# Editing a Minibinder Against a Copper-Binding Protein

A leucine projects from a helix of the target, a copper-binding protein from Pseudomonadota, offering a hydrophobic foothold amid polar neighbours. Asparagines precede it, and the following loop carries a lysine and an arginine. The binder is a helical protein of 63 residues.

Target sequence: MMRKTLLCAGLALATLSGAADAHHSYAMFDMTRSADLRGTVVQFKWTNPHAWIVIGVKDAAGNVVNWNIEMNSPNNLALLGWKRSSLKTGDQVTITVHPLKGDKAGGSFMSAVLADGSTLKG

Starting binder: SLAGELLAEFKEAGAEDPVAQAAEAMEFLRERIEAGEPAPNREQFRSLIESQLDNLLYDVENQ

Modelled complex:
Amino acid sequence: MMRKTLLCAGLALATLSGAADAHHSYAMFDMTRSADLRGTVVQFKWTNPHAWIVIGVKDAAGNVVNWNIEMNSPNNLALLGWKRSSLKTGDQVTITVHPLKGDKAGGSFMSAVLADGSTLKG
Amino acid sequence: SLAGELLAEFKEAGAEDPVAQAAEAMEFLRERIEAGEPAPNREQFRSLIESQLDNLLYDVENQ
């Protein structure tokens, strides 16, 4: 694997792409609403430029629907106290999101309440 | 020290990657401060640095 974490040229390009990413996220999510998703963590993806949570939520029929939750970057989350290990598969959580437009199973992360009652903000 | 030994191992394996990671974290903080964000307090700074080191260890373990 190429260990070119000092791709400063790539970082400058990412800055321009970052502006586009922010616009994309705003356009996809209903930033005027929030929804609570109670369920089980399927996967916590600690990745750039965004971290992600996949949460399995039971619908009224008892089927598990996976929701894809977009988060901030790992660096921004780390400033808020997040770690790669903050969530793991099987954790029971309630996640508050700005939902995707169009009744799709996804959203933009706002906060999570863990099983021990603690809260993580995004 | 153990931290020094680990950094030496990462440097040998990836030449300047441990230094590059630290520089990246500092550039990230500089950019945030220039954009008007508050400077990180001690706990926030430590959390960011620990995350950067954890990323390096994770990459080594999962190559």

Initially, the binder's second and third helices meet this leucine, Leu79, and the third continues past target Lys83 and Arg84. All structures here are predicted, and the binding outcomes are computed from them rather than measured. Each trial edits the best design so far, called the parent, and is compared with it.

## Trial 1: L29M+P40F+Q44R

Binder Gln44, on helix 3, rests against target Leu79 and hydrogen-bonds to its backbone, while binder Leu29 and Pro40 only graze that leucine. Together, the edits are predicted to weaken binding sharply. No reliable bound arrangement emerges. Larger side chains may crowd Leu79, but no single edit can be blamed.

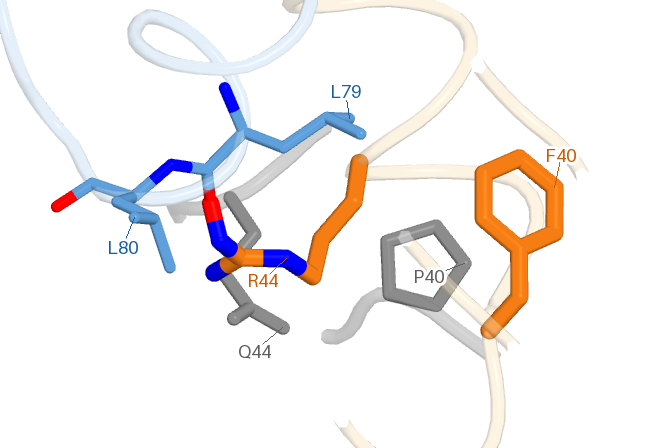
Q44R and P40F near target Leu79 and Leu80, with old side chains gray, new ones orange and target residues blue. Throughout, dashed lines are the polar contacts of just the one model drawn; the text follows the consensus of the predictions, so the two can differ.

## Trial 2: L48V

Binder Leu48, on helix 3, lies against target Asn75 and Leu79. Valine here is predicted to weaken binding greatly, and the binder's placement becomes uncertain. Being shorter and less suited to helices, valine may fail to fill the same space.

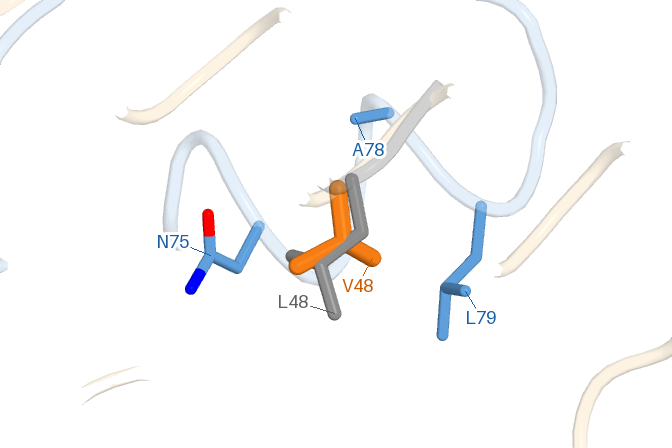
L48V beside target Asn75, Ala78 and Leu79.

## Trial 3: V19E+N41S+Q52P

Binder Gln52 hydrogen-bonds to target Asn75, whereas binder Val19 and Asn41 make no lasting contact. The set is predicted to weaken binding severely, leaving no dependable model of the complex. Proline could disrupt both that bond and helix 3, although its effect is not isolated.

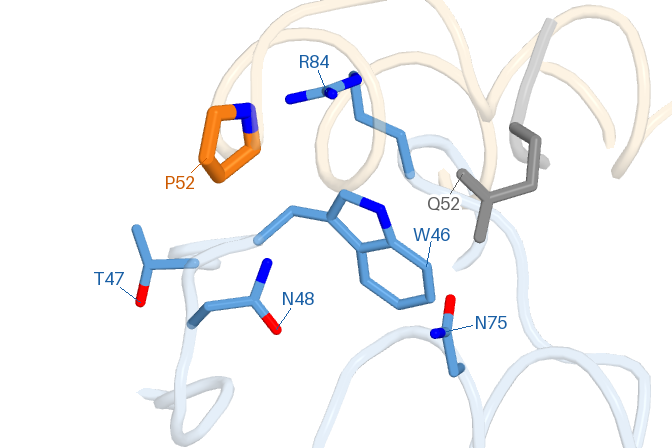
Q52P overlaid on the parent's pose, near target Trp46, Asn75 and Arg84.

## Trial 4: Y58D

Late in helix 3, binder Tyr58 leans on target Arg84. Aspartate is predicted to weaken binding considerably, and its contacts cannot be assigned. A complementary charge apparently cannot replace the broad surface that an aromatic ring offers arginine.

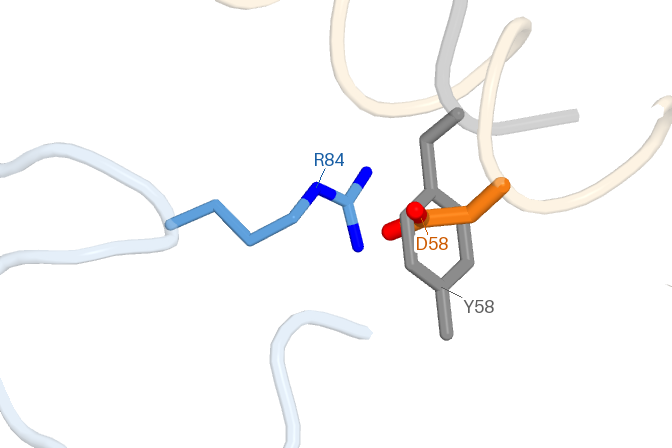
Y58D overlaid on the parent's pose, beside target Arg84.

## Trial 5: Y58G

This edit removes the same binder side chain from target Arg84 altogether. It is predicted to weaken binding greatly, with no settled docking position. Glycine may loosen the helix, but loss of the ring would explain both substitutions.

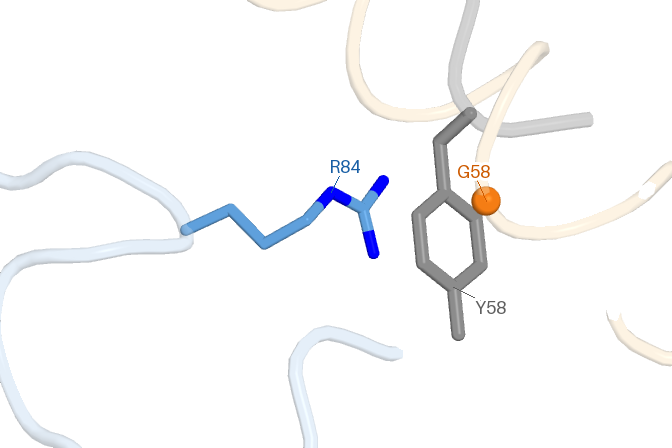
Y58G superimposed on the parent, with target Arg84.

## Trial 6: V60L

Binder Val60 sits in the tail beyond helix 3, without persistent target contact. Leucine, only slightly larger, is predicted to weaken binding sharply. The complex becomes uncertain, and the contacts do not explain why.

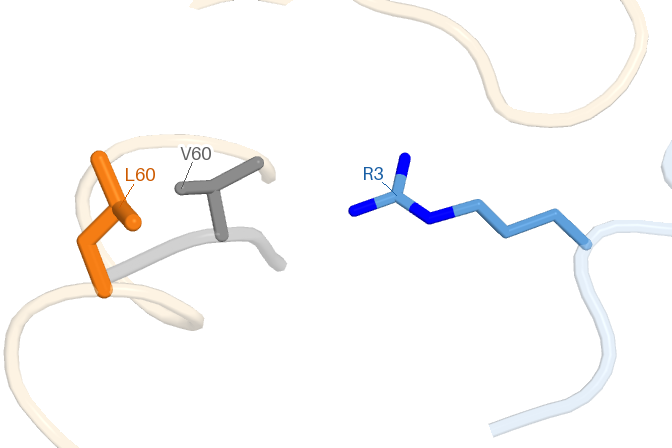
V60L overlaid on the parent's pose, with target Arg3.

## Trial 7: G4E+N41S+Q52E

Binder Gly4 in helix 1 and Asn41 in a loop have no regular target partner, while Gln52 hydrogen-bonds to target Asn75. These edits are predicted to weaken binding substantially, and no trustworthy pose results. Glutamate lacks glutamine's side-chain hydrogen-bond donor, which may matter, though the other edits could contribute.

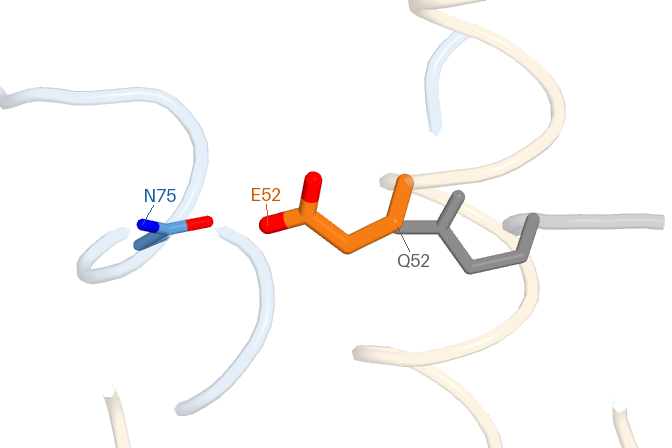
Q52E beside target Asn75.

## Trial 8: S47E

Binder Ser47, on helix 3, hydrogen-bonds to the backbone of target Ala78. Glutamate is predicted to weaken binding greatly, leaving the interface unresolved. A small hydroxyl probably fits against this backbone where a long, charged group cannot.

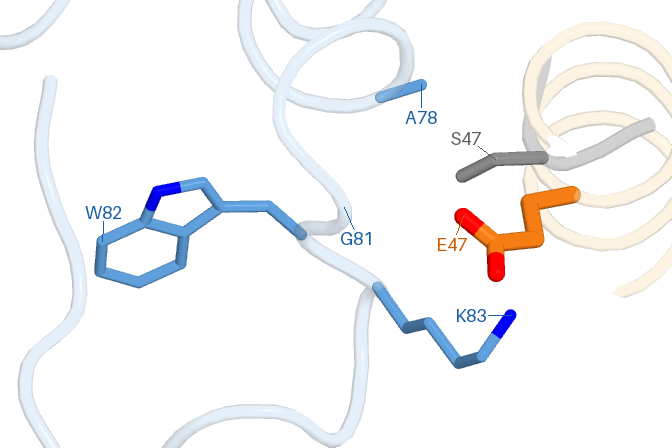
S47E overlaid on the parent's pose, near target Ala78, Gly81, Trp82 and Lys83.

## Trial 9: A23E

Binder Ala23 lies on helix 2 and makes no lasting target contact. The edit is predicted to strengthen binding, and this variant replaces the starting design as the parent. Glu23 has no consistent target partner either, so direct contacts do not explain the gain.

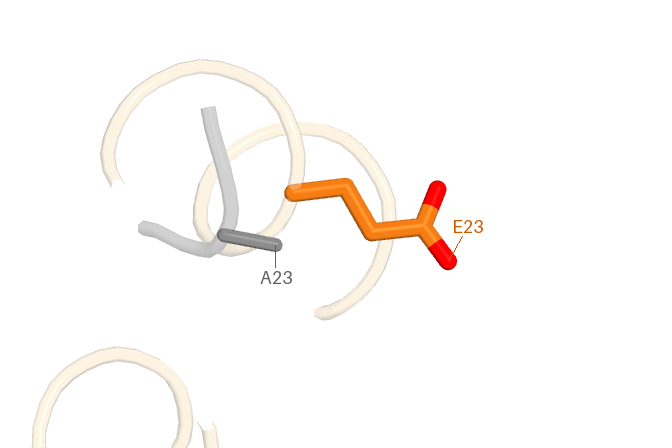
A23E with the old binder overlaid on the new pose and no target residue close enough to draw.

## Trial 10: R32I+S51I+Y58Q

Binder Arg32 hydrogen-bonds to target Asn76 and lies against Leu79. Binder Ser51 skims target Trp46, Pro74 and Ala78, and binder Tyr58 meets target Arg84. Replacing all three is predicted to weaken binding severely, with no clear bound pose. Losing the tyrosine ring is a plausible cause, given trials 4 and 5, but either isoleucine may contribute.

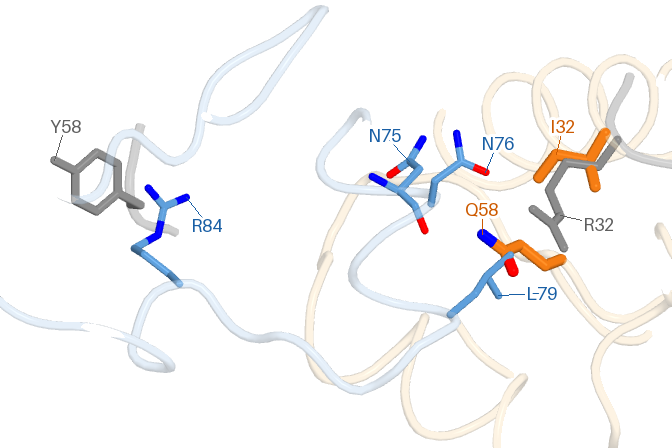
Y58Q and R32I overlaid on the parent's pose, with target Asn75, Asn76, Leu79 and Arg84.

## Trial 11: F28Y+Q44L+N55D

Binder Phe28 covers target Asn75, Asn76 and Leu79. Binder Gln44 engages Leu79 and its backbone, and binder Asn55 hydrogen-bonds to target Trp46 and Arg84. The combination is predicted to weaken binding greatly, and its contacts are uncertain. Burying a new hydroxyl or losing an amide could be costly, but these effects cannot be separated.

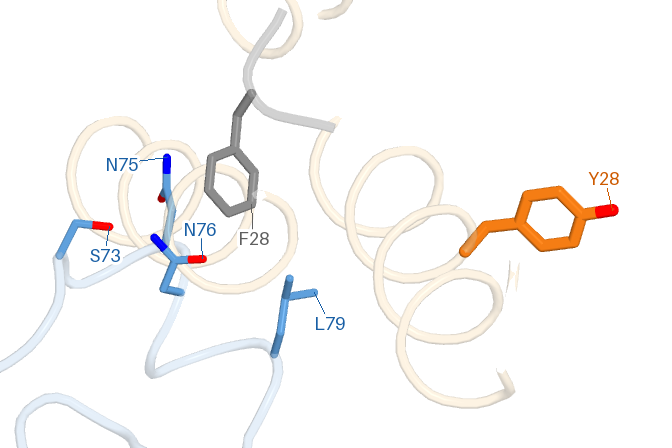
F28Y overlaid on the parent's pose, near target Ser73, Asn75, Asn76 and Leu79.

## Trial 12: R32N

Binder Arg32 reaches from helix 2 to target Asn76 and Leu79. Shortening it to asparagine is predicted to weaken binding sharply.

Asn32 only brushes those residues. Binder Ser51 gains hydrogen bonds to target Asn75 and the Pro74 backbone, while binder Ser47 trades its bond to target Ala78 for packing. Binder Leu48 loses its packing with Leu79, and binder Asp54 its salt bridge to target Arg84. In this parent, the new contacts apparently cannot offset the losses.

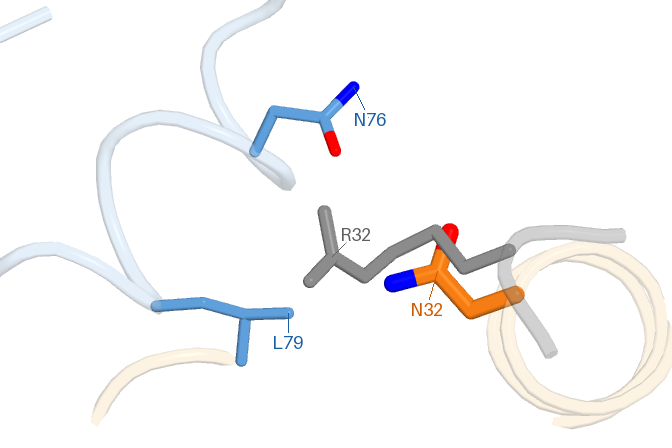
R32N beside target Asn76 and Leu79.

## Trial 13: Q52R

Binder Gln52, the hydrogen-bond partner of target Asn75, becomes a longer, positively charged residue. This is predicted to weaken binding greatly, and the binder cannot be placed reliably. Arginine may be hard to accommodate among this parent's other side chains.

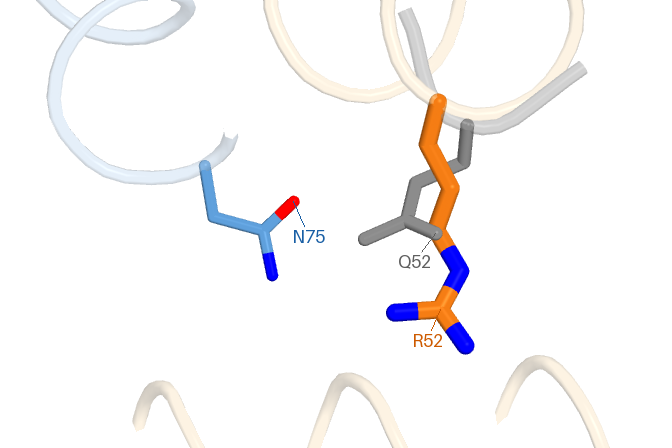
Q52R superimposed on the parent, with target Asn75.

## Trial 14: E9Y+I49F+Q52E

Of binder Glu9, Ile49 and Gln52, only the last consistently touches the target, at Asn75. The edits are predicted to weaken binding substantially, with no dependable pose. Glu52 is a suspect shared with trial 7, although the new aromatic rings could also disturb the binder's fold.

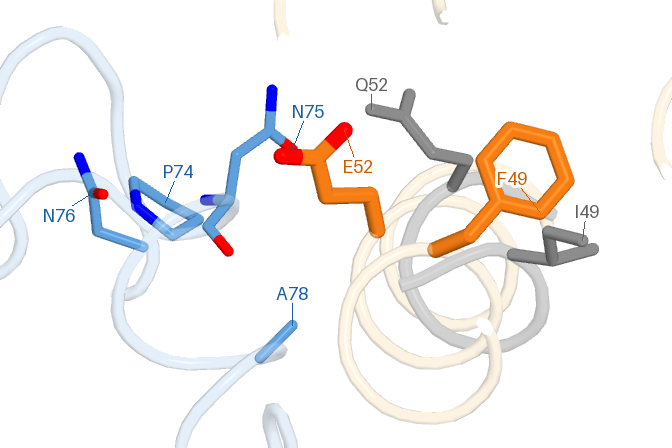
Q52E and I49F overlaid on the parent's pose, near target Pro74, Asn75, Asn76 and Ala78.

## Trial 15: Q21E

Binder Gln21, on helix 2, has no persistent target partner. Glutamate keeps its shape while adding negative charge, and is predicted to weaken binding severely. The docking becomes uncertain for reasons the contacts do not reveal.

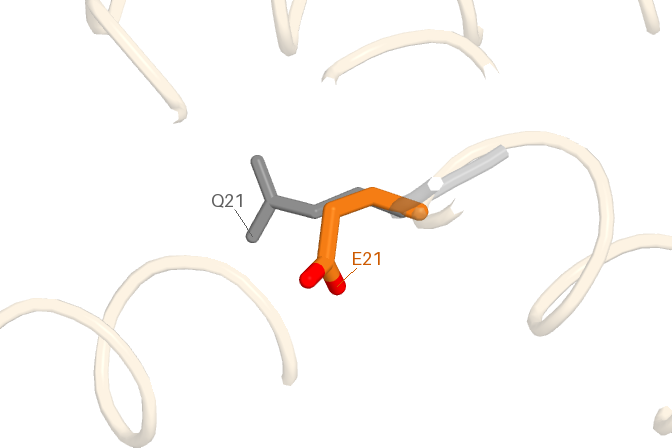
Q21E overlaid on the parent's pose, with no target residue near enough to show.

## Trial 16: Q44I+S47L+S51L

Binder Gln44 and Ser47 hydrogen-bond to the target backbone at Leu79 and Ala78, respectively, and binder Ser51 lightly touches the surface nearby. Making this strip hydrophobic is predicted to weaken binding greatly. No convincing complex forms in the model, perhaps because the new side chains add bulk and cannot satisfy polar backbone groups.

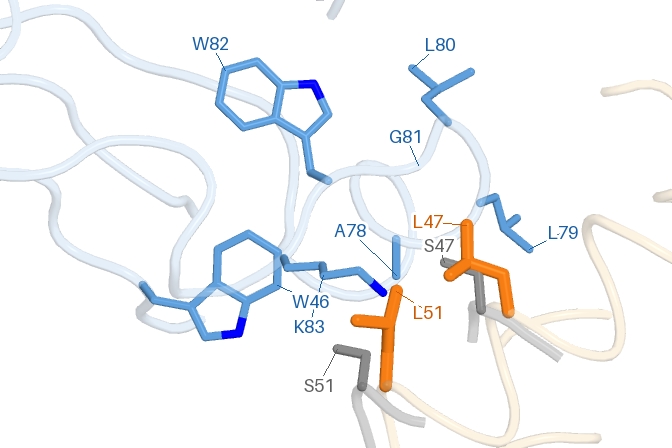
S51L and S47L overlaid on the parent's pose, with target Trp46 and Ala78 through Lys83.

## Trial 17: R32N+E50D+Q52R

Binder Arg32 contacts target Asn76 and Leu79, binder Glu50 forms a salt bridge with target Lys83, and binder Gln52 hydrogen-bonds to target Asn75. Together, the edits are predicted to strengthen binding greatly, and all three join A23E in the parent.

Arg52 keeps the bond to Asn75, while Asn32 and Asp50 only graze the old partners. The new contacts arise elsewhere. Binder Ser47 bonds to the backbone of target Gly81, and binder Ser51 settles against target Ala78 and bonds to the Trp82 backbone. Meanwhile, the binder loses Gln44's backbone bond, Asp54's salt bridge and Asn55's bond to target Trp46.

R32N and Q52R were each strongly unfavorable alone, so their effects depend on context. The combination may let helix 3 sit better against the target loop. E50D is not tested alone and cannot take sole credit.

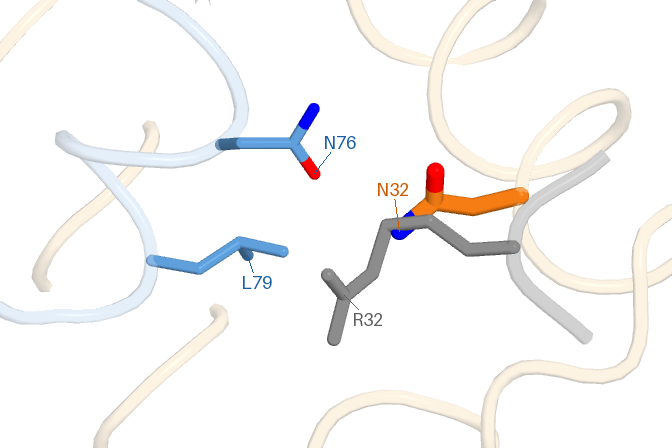
R32N with target Asn76 and Leu79.

## Trial 18: S51W

Binder Ser51 now nestles against target Ala78 and Lys83 and bonds to the Trp82 backbone. Tryptophan is predicted to weaken binding sharply.

The binder shifts, and Trp51 contacts target Trp46, Pro74, Asn75 and Ala78, hydrogen-bonding to Asn75. Binder Gln44 regains its backbone bond and Asp54 its salt bridge. However, binder Ser47 loses its bond to target Gly81, and binder Leu48 and Asp54 lose their packing with target Leu79 and Lys83, respectively. The large ring probably displaces the helix from the close fit that serine permits.

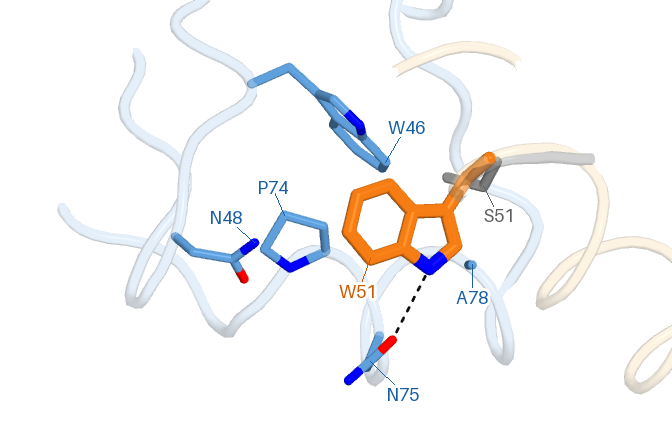
S51W with the old binder overlaid on the new pose, near target Trp46, Pro74, Asn75 and Ala78.

## Trial 19: N55D

Binder Asn55 hydrogen-bonds to target Arg84. Aspartate is predicted to leave binding essentially unchanged, and the parent is retained. Asp55 forms a salt bridge with the same arginine, but the cost of stripping water from the charges may cancel the added attraction.

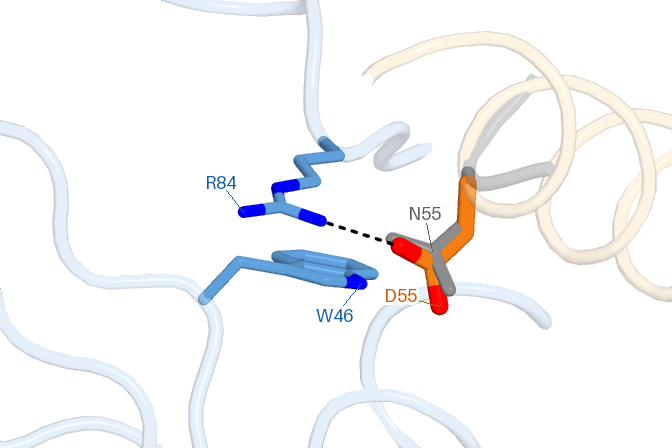
N55D beside target Trp46 and Arg84.

## The resulting design

The best design overall comes from trial 17 and carries A23E+R32N+E50D+Q52R. Its interface is modelled with confidence, and it is predicted to bind far more strongly than the starting design.

Final binder: SLAGELLAEFKEAGAEDPVAQAEEAMEFLRENIEAGEPAPNREQFRSLIDSRLDNLLYDVENQ

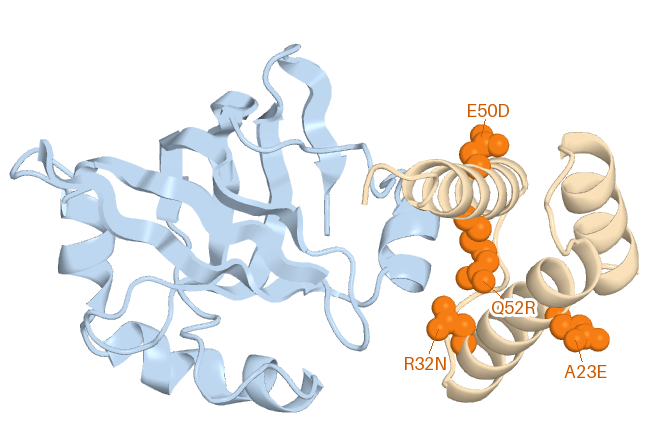
The final complex, with the target pale blue, the binder pale orange and side chains that differ from the start as orange spheres.

## What this target wants from a binder

The predictions favor nonpolar packing around target Leu79, supplied by binder Phe28 and Leu48 with Gln44 alongside. They also favor small hydroxyl side chains at binder positions 47 and 51, which reach the target backbone at Ala78, Gly81 and Trp82. Position 52 appears to need a hydrogen-bond donor for target Asn75, with arginine favored only in the company of Asn32 and Asp50.

At target Arg84, the preferred binder offers the ring of Tyr58, a salt bridge from Asp59 and either asparagine or aspartate at position 55. Binder Asp54 completes this patch, lying against target Lys83 and hydrogen-bonding to Ser85 and the Arg84 backbone.

The predictions argue against enlarging the two serines, shortening Leu48 or removing the ring at position 58. Extra salt bridges do not assure a gain. Positions without lasting target contacts also deserve care, since glutamate is favored at binder position 23 but strongly disfavored at 21.